The target was a lipoyl-binding domain-containing protein from Roseobacteraceae, possibly a single domain of it, and the binder was an antibody Fv.

Target sequence: MQTKRSQKAGGFTAMKEHVYITGTGERVRERGGLVEVGLSPEAQVALGDLLHFQSLKVGDRVKEGDRLFVVEGNLTAAEFYSPVDGYIDSVTGDPKISDWLVTLKPREM

Starting Fv: VH: QVQLQESGPGLVAPSQSLSITCTVSGFSLTDYLVNWVRQPPGKGLEWLGMIRLSGRTLYNSALKSRLSISKDNSKSQVFLKMNSLHTDDTARYYCARTERTGLAYWGQGTTVTVSS VL: DIVLTQSPASLSASVGETVTITCRASGNIGNFLAWYQQKQGKSPQLLVYYASNLADGVPSRFSGSGSGTQYSLKINSLQPDDFGSYYCQHLLILWTFGGGTKLEIK

Predicted complex (target, then binder):
């Protein structure tokens, strides 16, 4: 079942809270003008216990499809990608307990 | 340019050990997963294992007792060691880097023949 | 361990035909599946990642689909350059390749 949401509204349009799963396994919530990115339920199961998390840094610019972070679990490892153009607004300080690992500030291309 | 290149011994006797080096360029081993894959002559692909950004490894369960993967980030090298070789270990050995959660970049491979 | 079964093991087709290759997993792999093309004497090349996304530079006549335990690679309007071997791979616990499908010109 494909749950990808590939179309993008303009970067300055106010975003309402909306949670969706991308075609590459990211869980995404758009709220308050920000885009929060975490792991889909399927990705969480596949990875198992989180052992290592490595992401881009606050302030880094991204385009849709750029790699945001890598997660290493006890079962596998996977890369996760930006659903939008924008900048890294925040990165979780505790990836083991956070539902949302990276937050983006969208920008119109 | 992203490149990977394998270098191995060519011919190895049974019961000996195999050591192959994957030298990478165009990316840092601190940023990308690297995998080892082999292909016996005329047969399909077999995943051997991976080394992750952290240095932690995962291995093919059937081969785990004989495999060791390590890396030297400063030299841009990944190492494969396989002990107790059999003639069935004759294959072309590849290293490959992930991108987009798939093996997007492959070396040319190096052929290892296990024979007396 | 998850086993991947590819079918058919070999396939003959003409330029211009459309073909479908399948990959069945022994358990749910949650779209963690890639497809590769390998031409004789060459290294494999990534075609599809996460079940349905085309890798950079792959022509749009290739498409991946499926979910759960059933996945397919479809090649529309075969070109001479498309002949070779195709492998699926799951990217869950202890990554595993399917047995391969050899696509030959008729």
């Amino acid at each position: 079942m494909q749950t990808k949401r590939s179309q993008k509204a303009g970067g300055f349009t106010a975003m309402k809270e909306h949670v969706y799963i991308t075609g590459t396994g990211e869980r995404v919530r758009e709220r308050g003008g920000l885009v929060e990115v975490g792991l889909s339920p399927e990705a969480q199961v596949a990875l198992g216990d989180l052992l290592h998390f490595q992401s881009l840094k606050v302030g880094d610019r991204v385009k849709e499809g750029d790699r945001l972070f890598v997660v290493e679990g006890n079962l596998t490892a996977a890369e996760f990608y930006s659903p939008v153009d924008g900048y890294i607004d925040s990165v979780t300080g505790d990836p083991k307990i956070s539902d949302w690992l990276v937050t983006l500030k969208p920008r119109e291309m | 340019q992203v490149q990977l290149q394998e270098s191995g011994p060519g011919l190895v006797a049974p019961s000996q050990s195999l050591s192959i080096t994957c030298t990478v360029s165009g990316f840092s081993l601190t940023d990308y997963l690297v995998n080892w894959v082999r292909q016996p002559p005329g047969k399909g692909l077999e995943w051997l294992g991976m080394i992750r950004l952290s240095g932690r490894t995962l291995y093919n369960s059937a081969l785990k007792s004989r495999l060791s993967i390590s890396k030297d980030n400063s030299k841009s090298q990944v190492f494969l060691k396989m002990n107790s070789l059999h003639t069935d270990d004759t294959a072309r050995y590849y290293c490959a880097r992930t991108e987009r959660t798939g093996l997007a970049y492959w070396g040319q491979g190096t052929t290892v023949t296990v024979s007396s | 361990d998850i086993v991947l079964t590819q079918s058919p093991a070999s396939l003959s087709a003409s330029v211009g035909e459309t073909v479908t290759i399948t990959c069945r997993a022994s358990g749910n792999i949650g779209n963690f599946l890639a497809w590769y093309q390998q031409k004789q004497g060459k290294s494999p090349q990534l075609l599809v990642y996460y079940a349905s996304n085309l890798a950079d530079g792959v022509p749009s006549r290739f498409s991946g689909s499926g979910s759960g335990t059933q996945y397919s690679l479809k090649i529309n309007s075969l070109q001479p350059d498309d002949f070779g071997s195709y492998y699926c791979q799951h990217l869950l616990i202890l990554w595993t390749f399917g047995g391969g499908t050899k696509l030959e010109i008729k």

The site centred on the target's V70–Y81 stretch, two strands joined by a loop, flanked by L51–Q54, R67, the G23–T24 loop and a helix bearing A43 and A46. Numbering runs sequentially along each chain, and residues without a heavy-chain or light-chain label belong to the target. Every structure and every gain, loss or tie described here was computed, not measured. Each variant was built on and compared with the parent sequence, the best design up to that point.

The first variant combined heavy-chain E99→T with light-chain I93→V and showed lower predicted affinity. Heavy-chain position 99 only grazed E79 and Y81 with either side chain. The shorter light-chain valine left L75 for A46, a possible but unproven source of the loss.

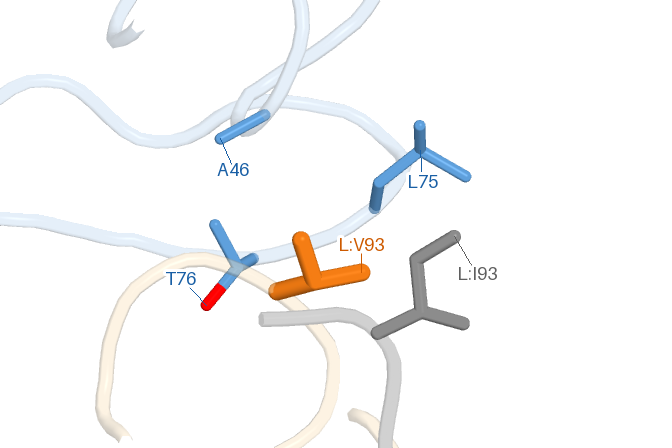
Light-chain I93→V near A46, L75 and T76, with the old side chain gray, the new one orange and target residues blue. The close-ups each come from a single predicted structure, whose polar contacts are dashed; the text counts only contacts that most of the models share.

Heavy-chain S54→D with light-chain Y49→D was predicted to impair binding severely. The serine had rested against H52 and hydrogen-bonded to E72, while the tyrosine had touched T24. The variant could not be placed reliably on the target, so repulsion between the heavy-chain aspartate and E72 remained a conjecture.

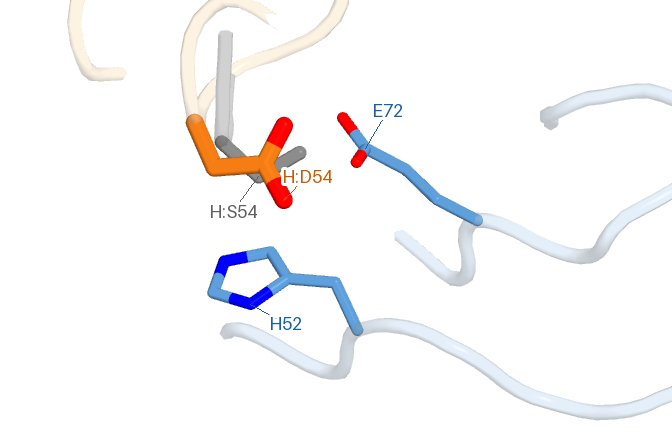
Heavy-chain S54→D beside H52 and E72.

After heavy-chain S54→F and light-chain L94→M, modelled binding fell sharply. The phenylalanine lost the serine's hydrogen bonds and hardly reached E72, and the salt bridge from heavy-chain R52 to E72 disappeared. Light-chain position 94 had little contact before or after, making the disrupted polar network the likelier cause.

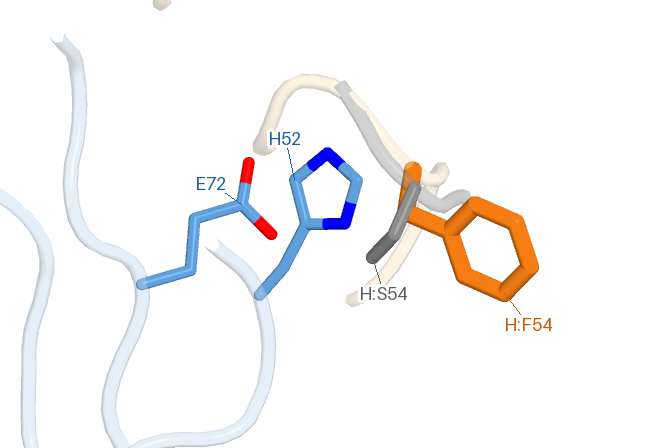
Heavy-chain S54→F with H52 and E72.

Light-chain F32→W alone registered no clear change in predicted affinity. The larger ring kept A43 and exchanged A46 for A78 and F80, apparently an even trade of nonpolar surface. The parent sequence was retained.

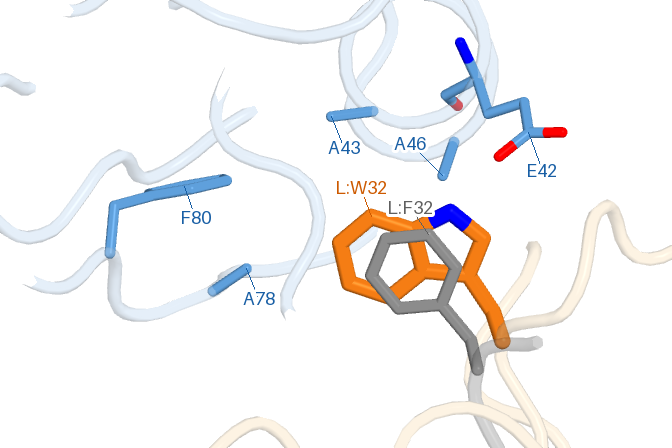
Light-chain F32→W among E42, A43, A46, A78 and F80.

Heavy-chain L53→Y with light-chain Y50→R was expected to weaken binding. The new tyrosine lay against H52, V70 and E72 but lost the leucine's Q54 contact and backbone hydrogen bond to E72. The arginine engaged only T24, where the old ring had covered G23 through G25. A new salt bridge from heavy-chain R56 to E72 evidently did not compensate.

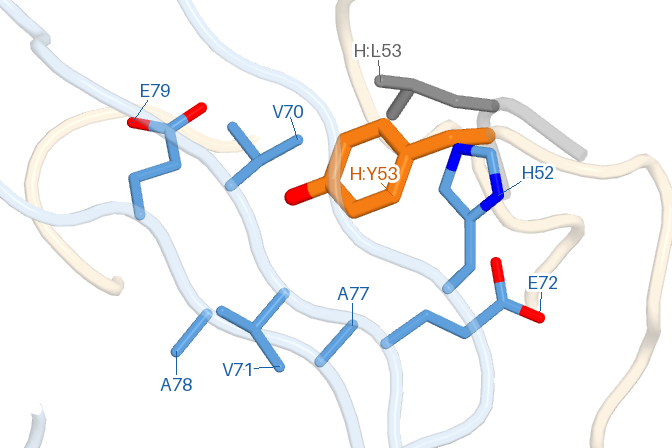
Heavy-chain L53→Y near H52, V70, E72 and E79.

With heavy-chain L53→V alone, computed binding declined. Valine preserved the backbone hydrogen bond to E72 but no longer packed against Q54 or V70, suggesting that the position needed a longer nonpolar side chain.

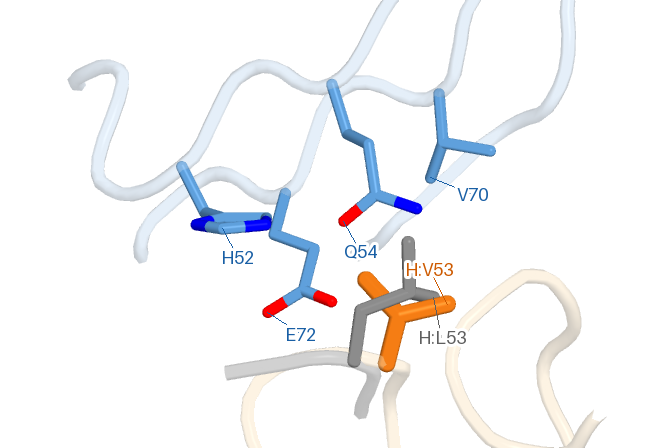
Heavy-chain L53→V with H52, Q54, V70 and E72.

Heavy-chain R100→H together with light-chain F32→W showed higher predicted affinity and became the parent sequence. Histidine gave up arginine's hydrogen bond to the G65 backbone but kept the Y81 packing and the backbone bonds to E79 and Y81. Tryptophan touched A43 and A78, and heavy-chain T101 gained a backbone bond to E79. Since tryptophan alone had been neutral, the benefit presumably came from histidine or from the pairing.

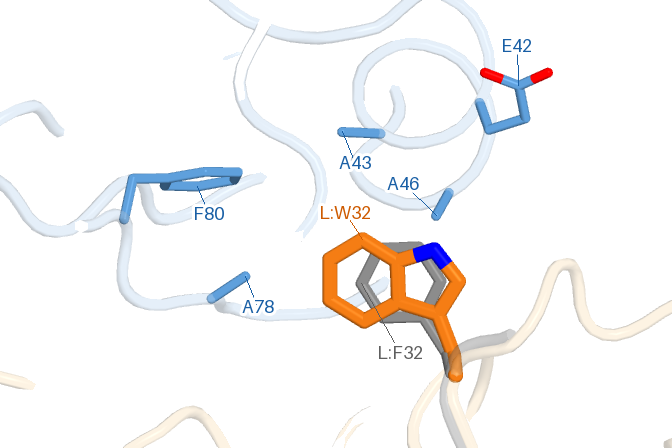
Light-chain F32→W with A43, A46, A78 and F80.

Heavy-chain Y32→D and S54→G were predicted to impair binding greatly. The aspartate replaced packing on R67 with a salt bridge, but also brought negative charge close to E79. Glycine lost the serine's H52 contact and its hydrogen bonds to E72. Either substitution could have been costly.

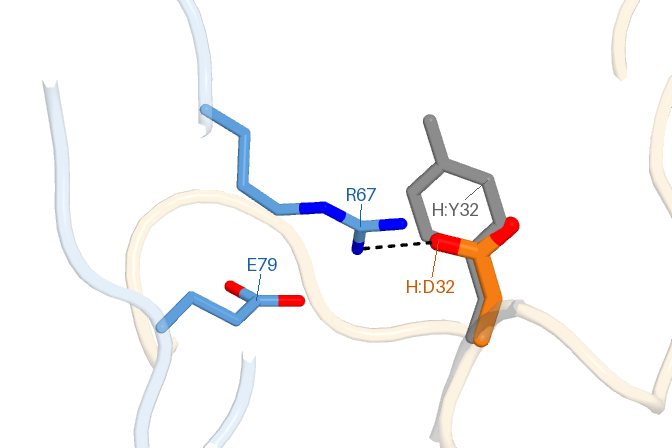
Heavy-chain Y32→D with R67 and E79.

Following heavy-chain T30→Y and D31→L, modelled binding dropped steeply. Both positions kept their backbone hydrogen bonds, to Q54 and R67 respectively, but leucine could not reproduce the aspartate's bond to Q54. Light-chain L91 also lost its bond to T76. These changes did not fully explain so large a decline.

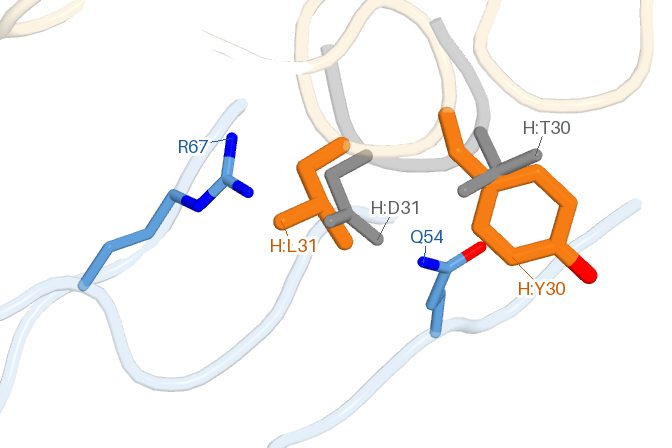
Heavy-chain T30→Y and D31→L beside Q54 and R67.

Heavy-chain R52→F with light-chain I93→T registered a rise in predicted affinity, and both were carried forward. In the parent sequence, the arginine had packed against E72 and A77 and hydrogen-bonded to the G73 backbone, without its original salt bridge. Phenylalanine gave up that bond and added T76, which heavy-chain L58 released. Threonine settled against L75, which isoleucine had by then only brushed. Closer packing at either position may have helped.

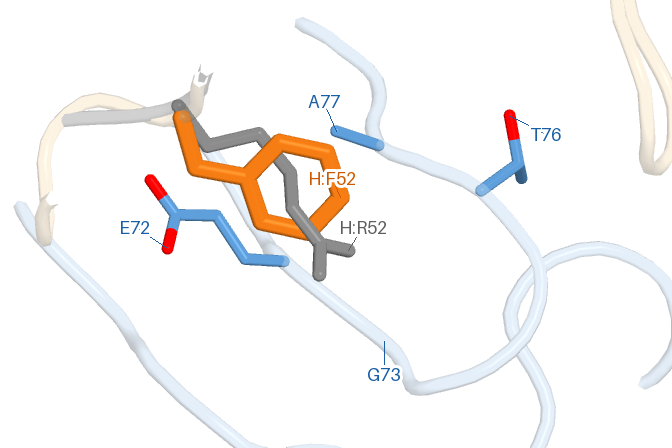
Heavy-chain R52→F among E72, G73, T76 and A77.

Heavy-chain F52→I and L53→Y were expected to weaken binding markedly. Isoleucine lost T76, while tyrosine held only V70, without the Q54 packing or backbone bond to E72. Heavy-chain H100 and T101 also lost backbone bonds to E79, suggesting that the disturbance spread to CDR-H3.

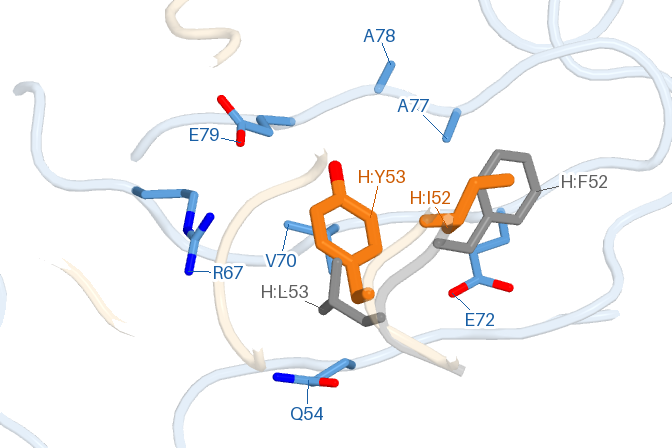
Heavy-chain F52→I and L53→Y near Q54, V70, E72 and A77.

With heavy-chain T101→N alone, computed binding rose, giving a new parent sequence. Asparagine preserved threonine's A78 contact and hydrogen bonds with E79, and additionally packed against E79. Its amide seemingly fitted the strand more closely while still satisfying the backbone.

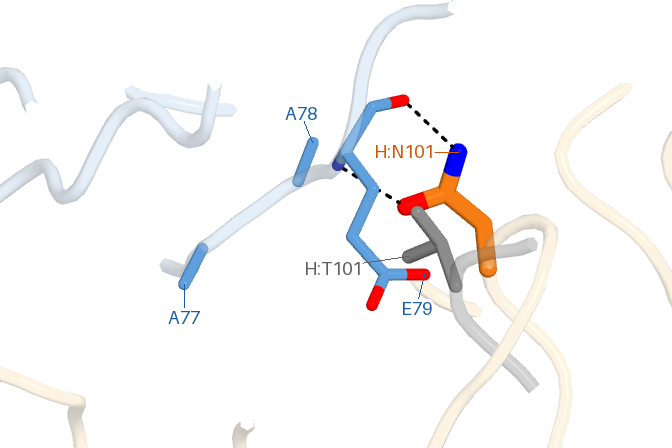
Heavy-chain T101→N along A77, A78 and E79.

Heavy-chain L53→I with T98→H showed essentially unchanged predicted affinity, and neither was adopted. Isoleucine reproduced leucine's contacts with Q54, V70 and E72, whereas histidine lost threonine's hydrogen bond to E79. Heavy-chain D31 and light-chain W32 also lost contacts, perhaps offset by new ones from light-chain L92 and T93.

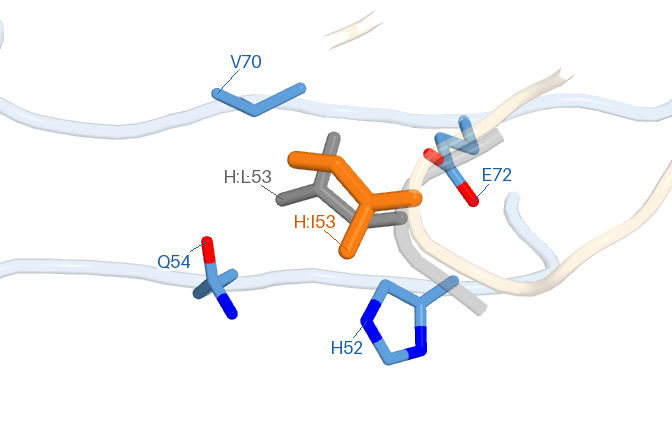
Heavy-chain L53→I with H52, Q54, V70 and E72.

Heavy-chain L33→F and N101→Y were predicted to impair binding severely. Phenylalanine added V70 and A78 to leucine's A77 contact. Tyrosine reached T24 and still bonded to the E79 backbone, but lost asparagine's packing and main-chain bond with E79. Heavy-chain T98 also released E79, so the two rings may have crowded the strand.

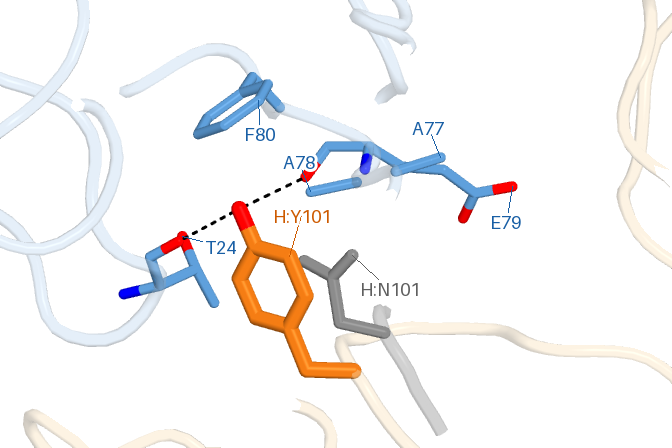
Heavy-chain N101→Y near T24, A78, E79 and F80.

After heavy-chain M50→L and light-chain L92→F, modelled binding moved neither up nor down, and the parent sequence stood. The methionine's marginal contact with A77 vanished, while phenylalanine extended from A46 to E42 and V45. Heavy-chain F52 lost T76, possibly cancelling any benefit from wider coverage of the helix.

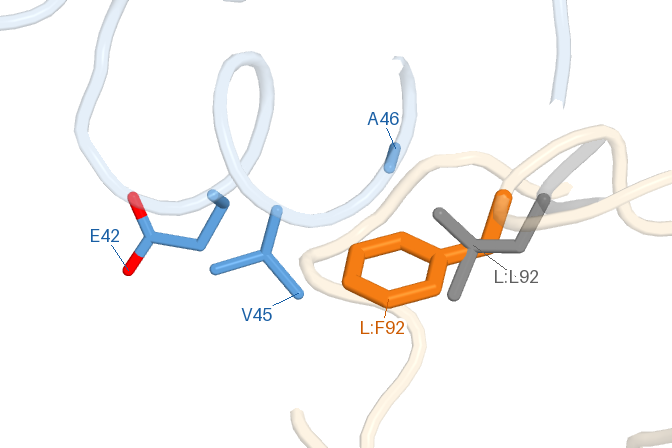
Light-chain L92→F against E42, V45 and A46.

Heavy-chain F52→L with light-chain W32→F registered about the same predicted affinity and was not retained. Leucine kept only E72, losing T76 and A77, while phenylalanine kept A43 and traded A78 and F80 for E42. The contacts did not explain why this reduced packing was tolerated.

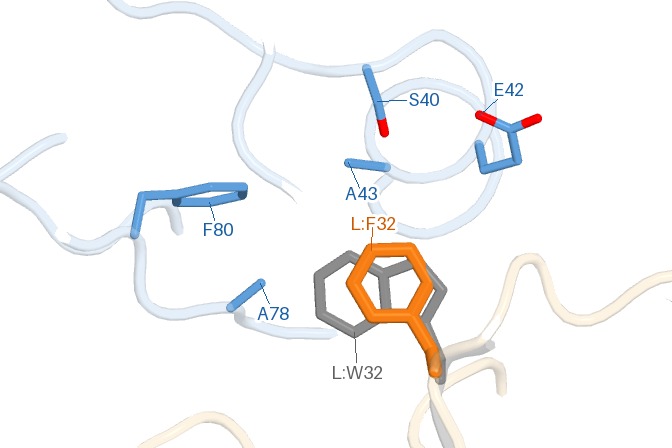
Light-chain W32→F with E42, A43, A78 and F80.

Heavy-chain N101→Q with light-chain T93→R was expected to weaken binding. Glutamine bonded to the backbones of T24 and E79, but lost asparagine's packing on A78 and E79 and its main-chain hydrogen bond. Arginine touched L75 just as threonine had, making the overlong amide the likelier liability.

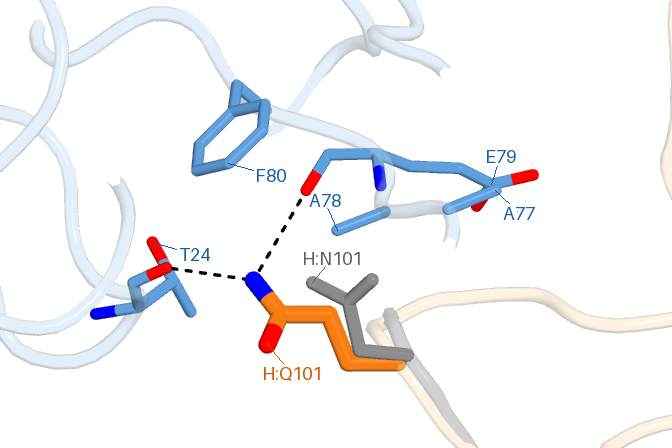
Heavy-chain N101→Q near T24, A78 and E79.

The best design therefore carried heavy-chain R52→F, R100→H and T101→N with light-chain F32→W and I93→T. Its predicted binding was far better than that of the starting Fv, and its interface was modelled with confidence.

Final Fv: VH: QVQLQESGPGLVAPSQSLSITCTVSGFSLTDYLVNWVRQPPGKGLEWLGMIFLSGRTLYNSALKSRLSISKDNSKSQVFLKMNSLHTDDTARYYCARTEHNGLAYWGQGTTVTVSS VL: DIVLTQSPASLSASVGETVTITCRASGNIGNWLAWYQQKQGKSPQLLVYYASNLADGVPSRFSGSGSGTQYSLKINSLQPDDFGSYYCQHLLTLWTFGGGTKLEIK

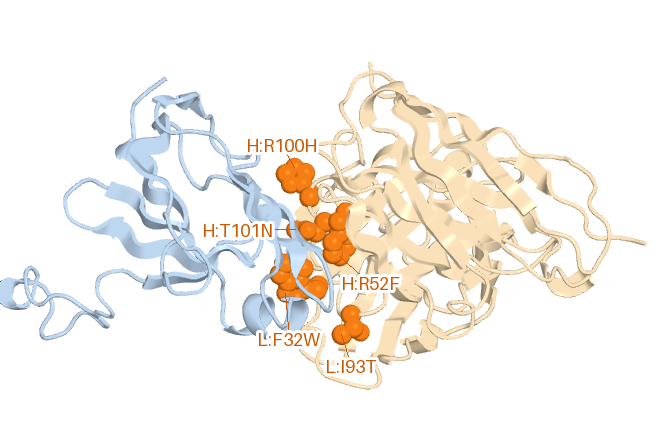
The final complex, with the target pale blue, the binder pale orange and side chains that differ from the start as orange spheres.

Overall, the predictions favored close fit along the target's V70–Y81 stretch. At A78–Y81, they preferred heavy-chain H100 and N101, a ring against Y81 and a short amide against E79, with their backbone hydrogen bonds intact. At E72, they favored the small hydroxyl of heavy-chain S54, since every variant replacing it fared far worse, although each carried a second substitution. Heavy-chain position 53 suited leucine or isoleucine spanning Q54 and V70, and position 52 suited phenylalanine, with leucine tolerated in one pairing.

Around this core, the favored design kept heavy-chain D31 and Y32 against Q54 and R67, light-chain Y50 over G23–G25 and light-chain T93 against L75. Either phenylalanine or tryptophan served at light-chain position 32. The predictions argued against valine or tyrosine at heavy-chain position 53 and, less directly, against side chains longer than asparagine at heavy-chain position 101 or new acidic groups near E72 and E79. Extra contacts or salt bridges brought no predicted gain when established packing and hydrogen bonds were lost with them.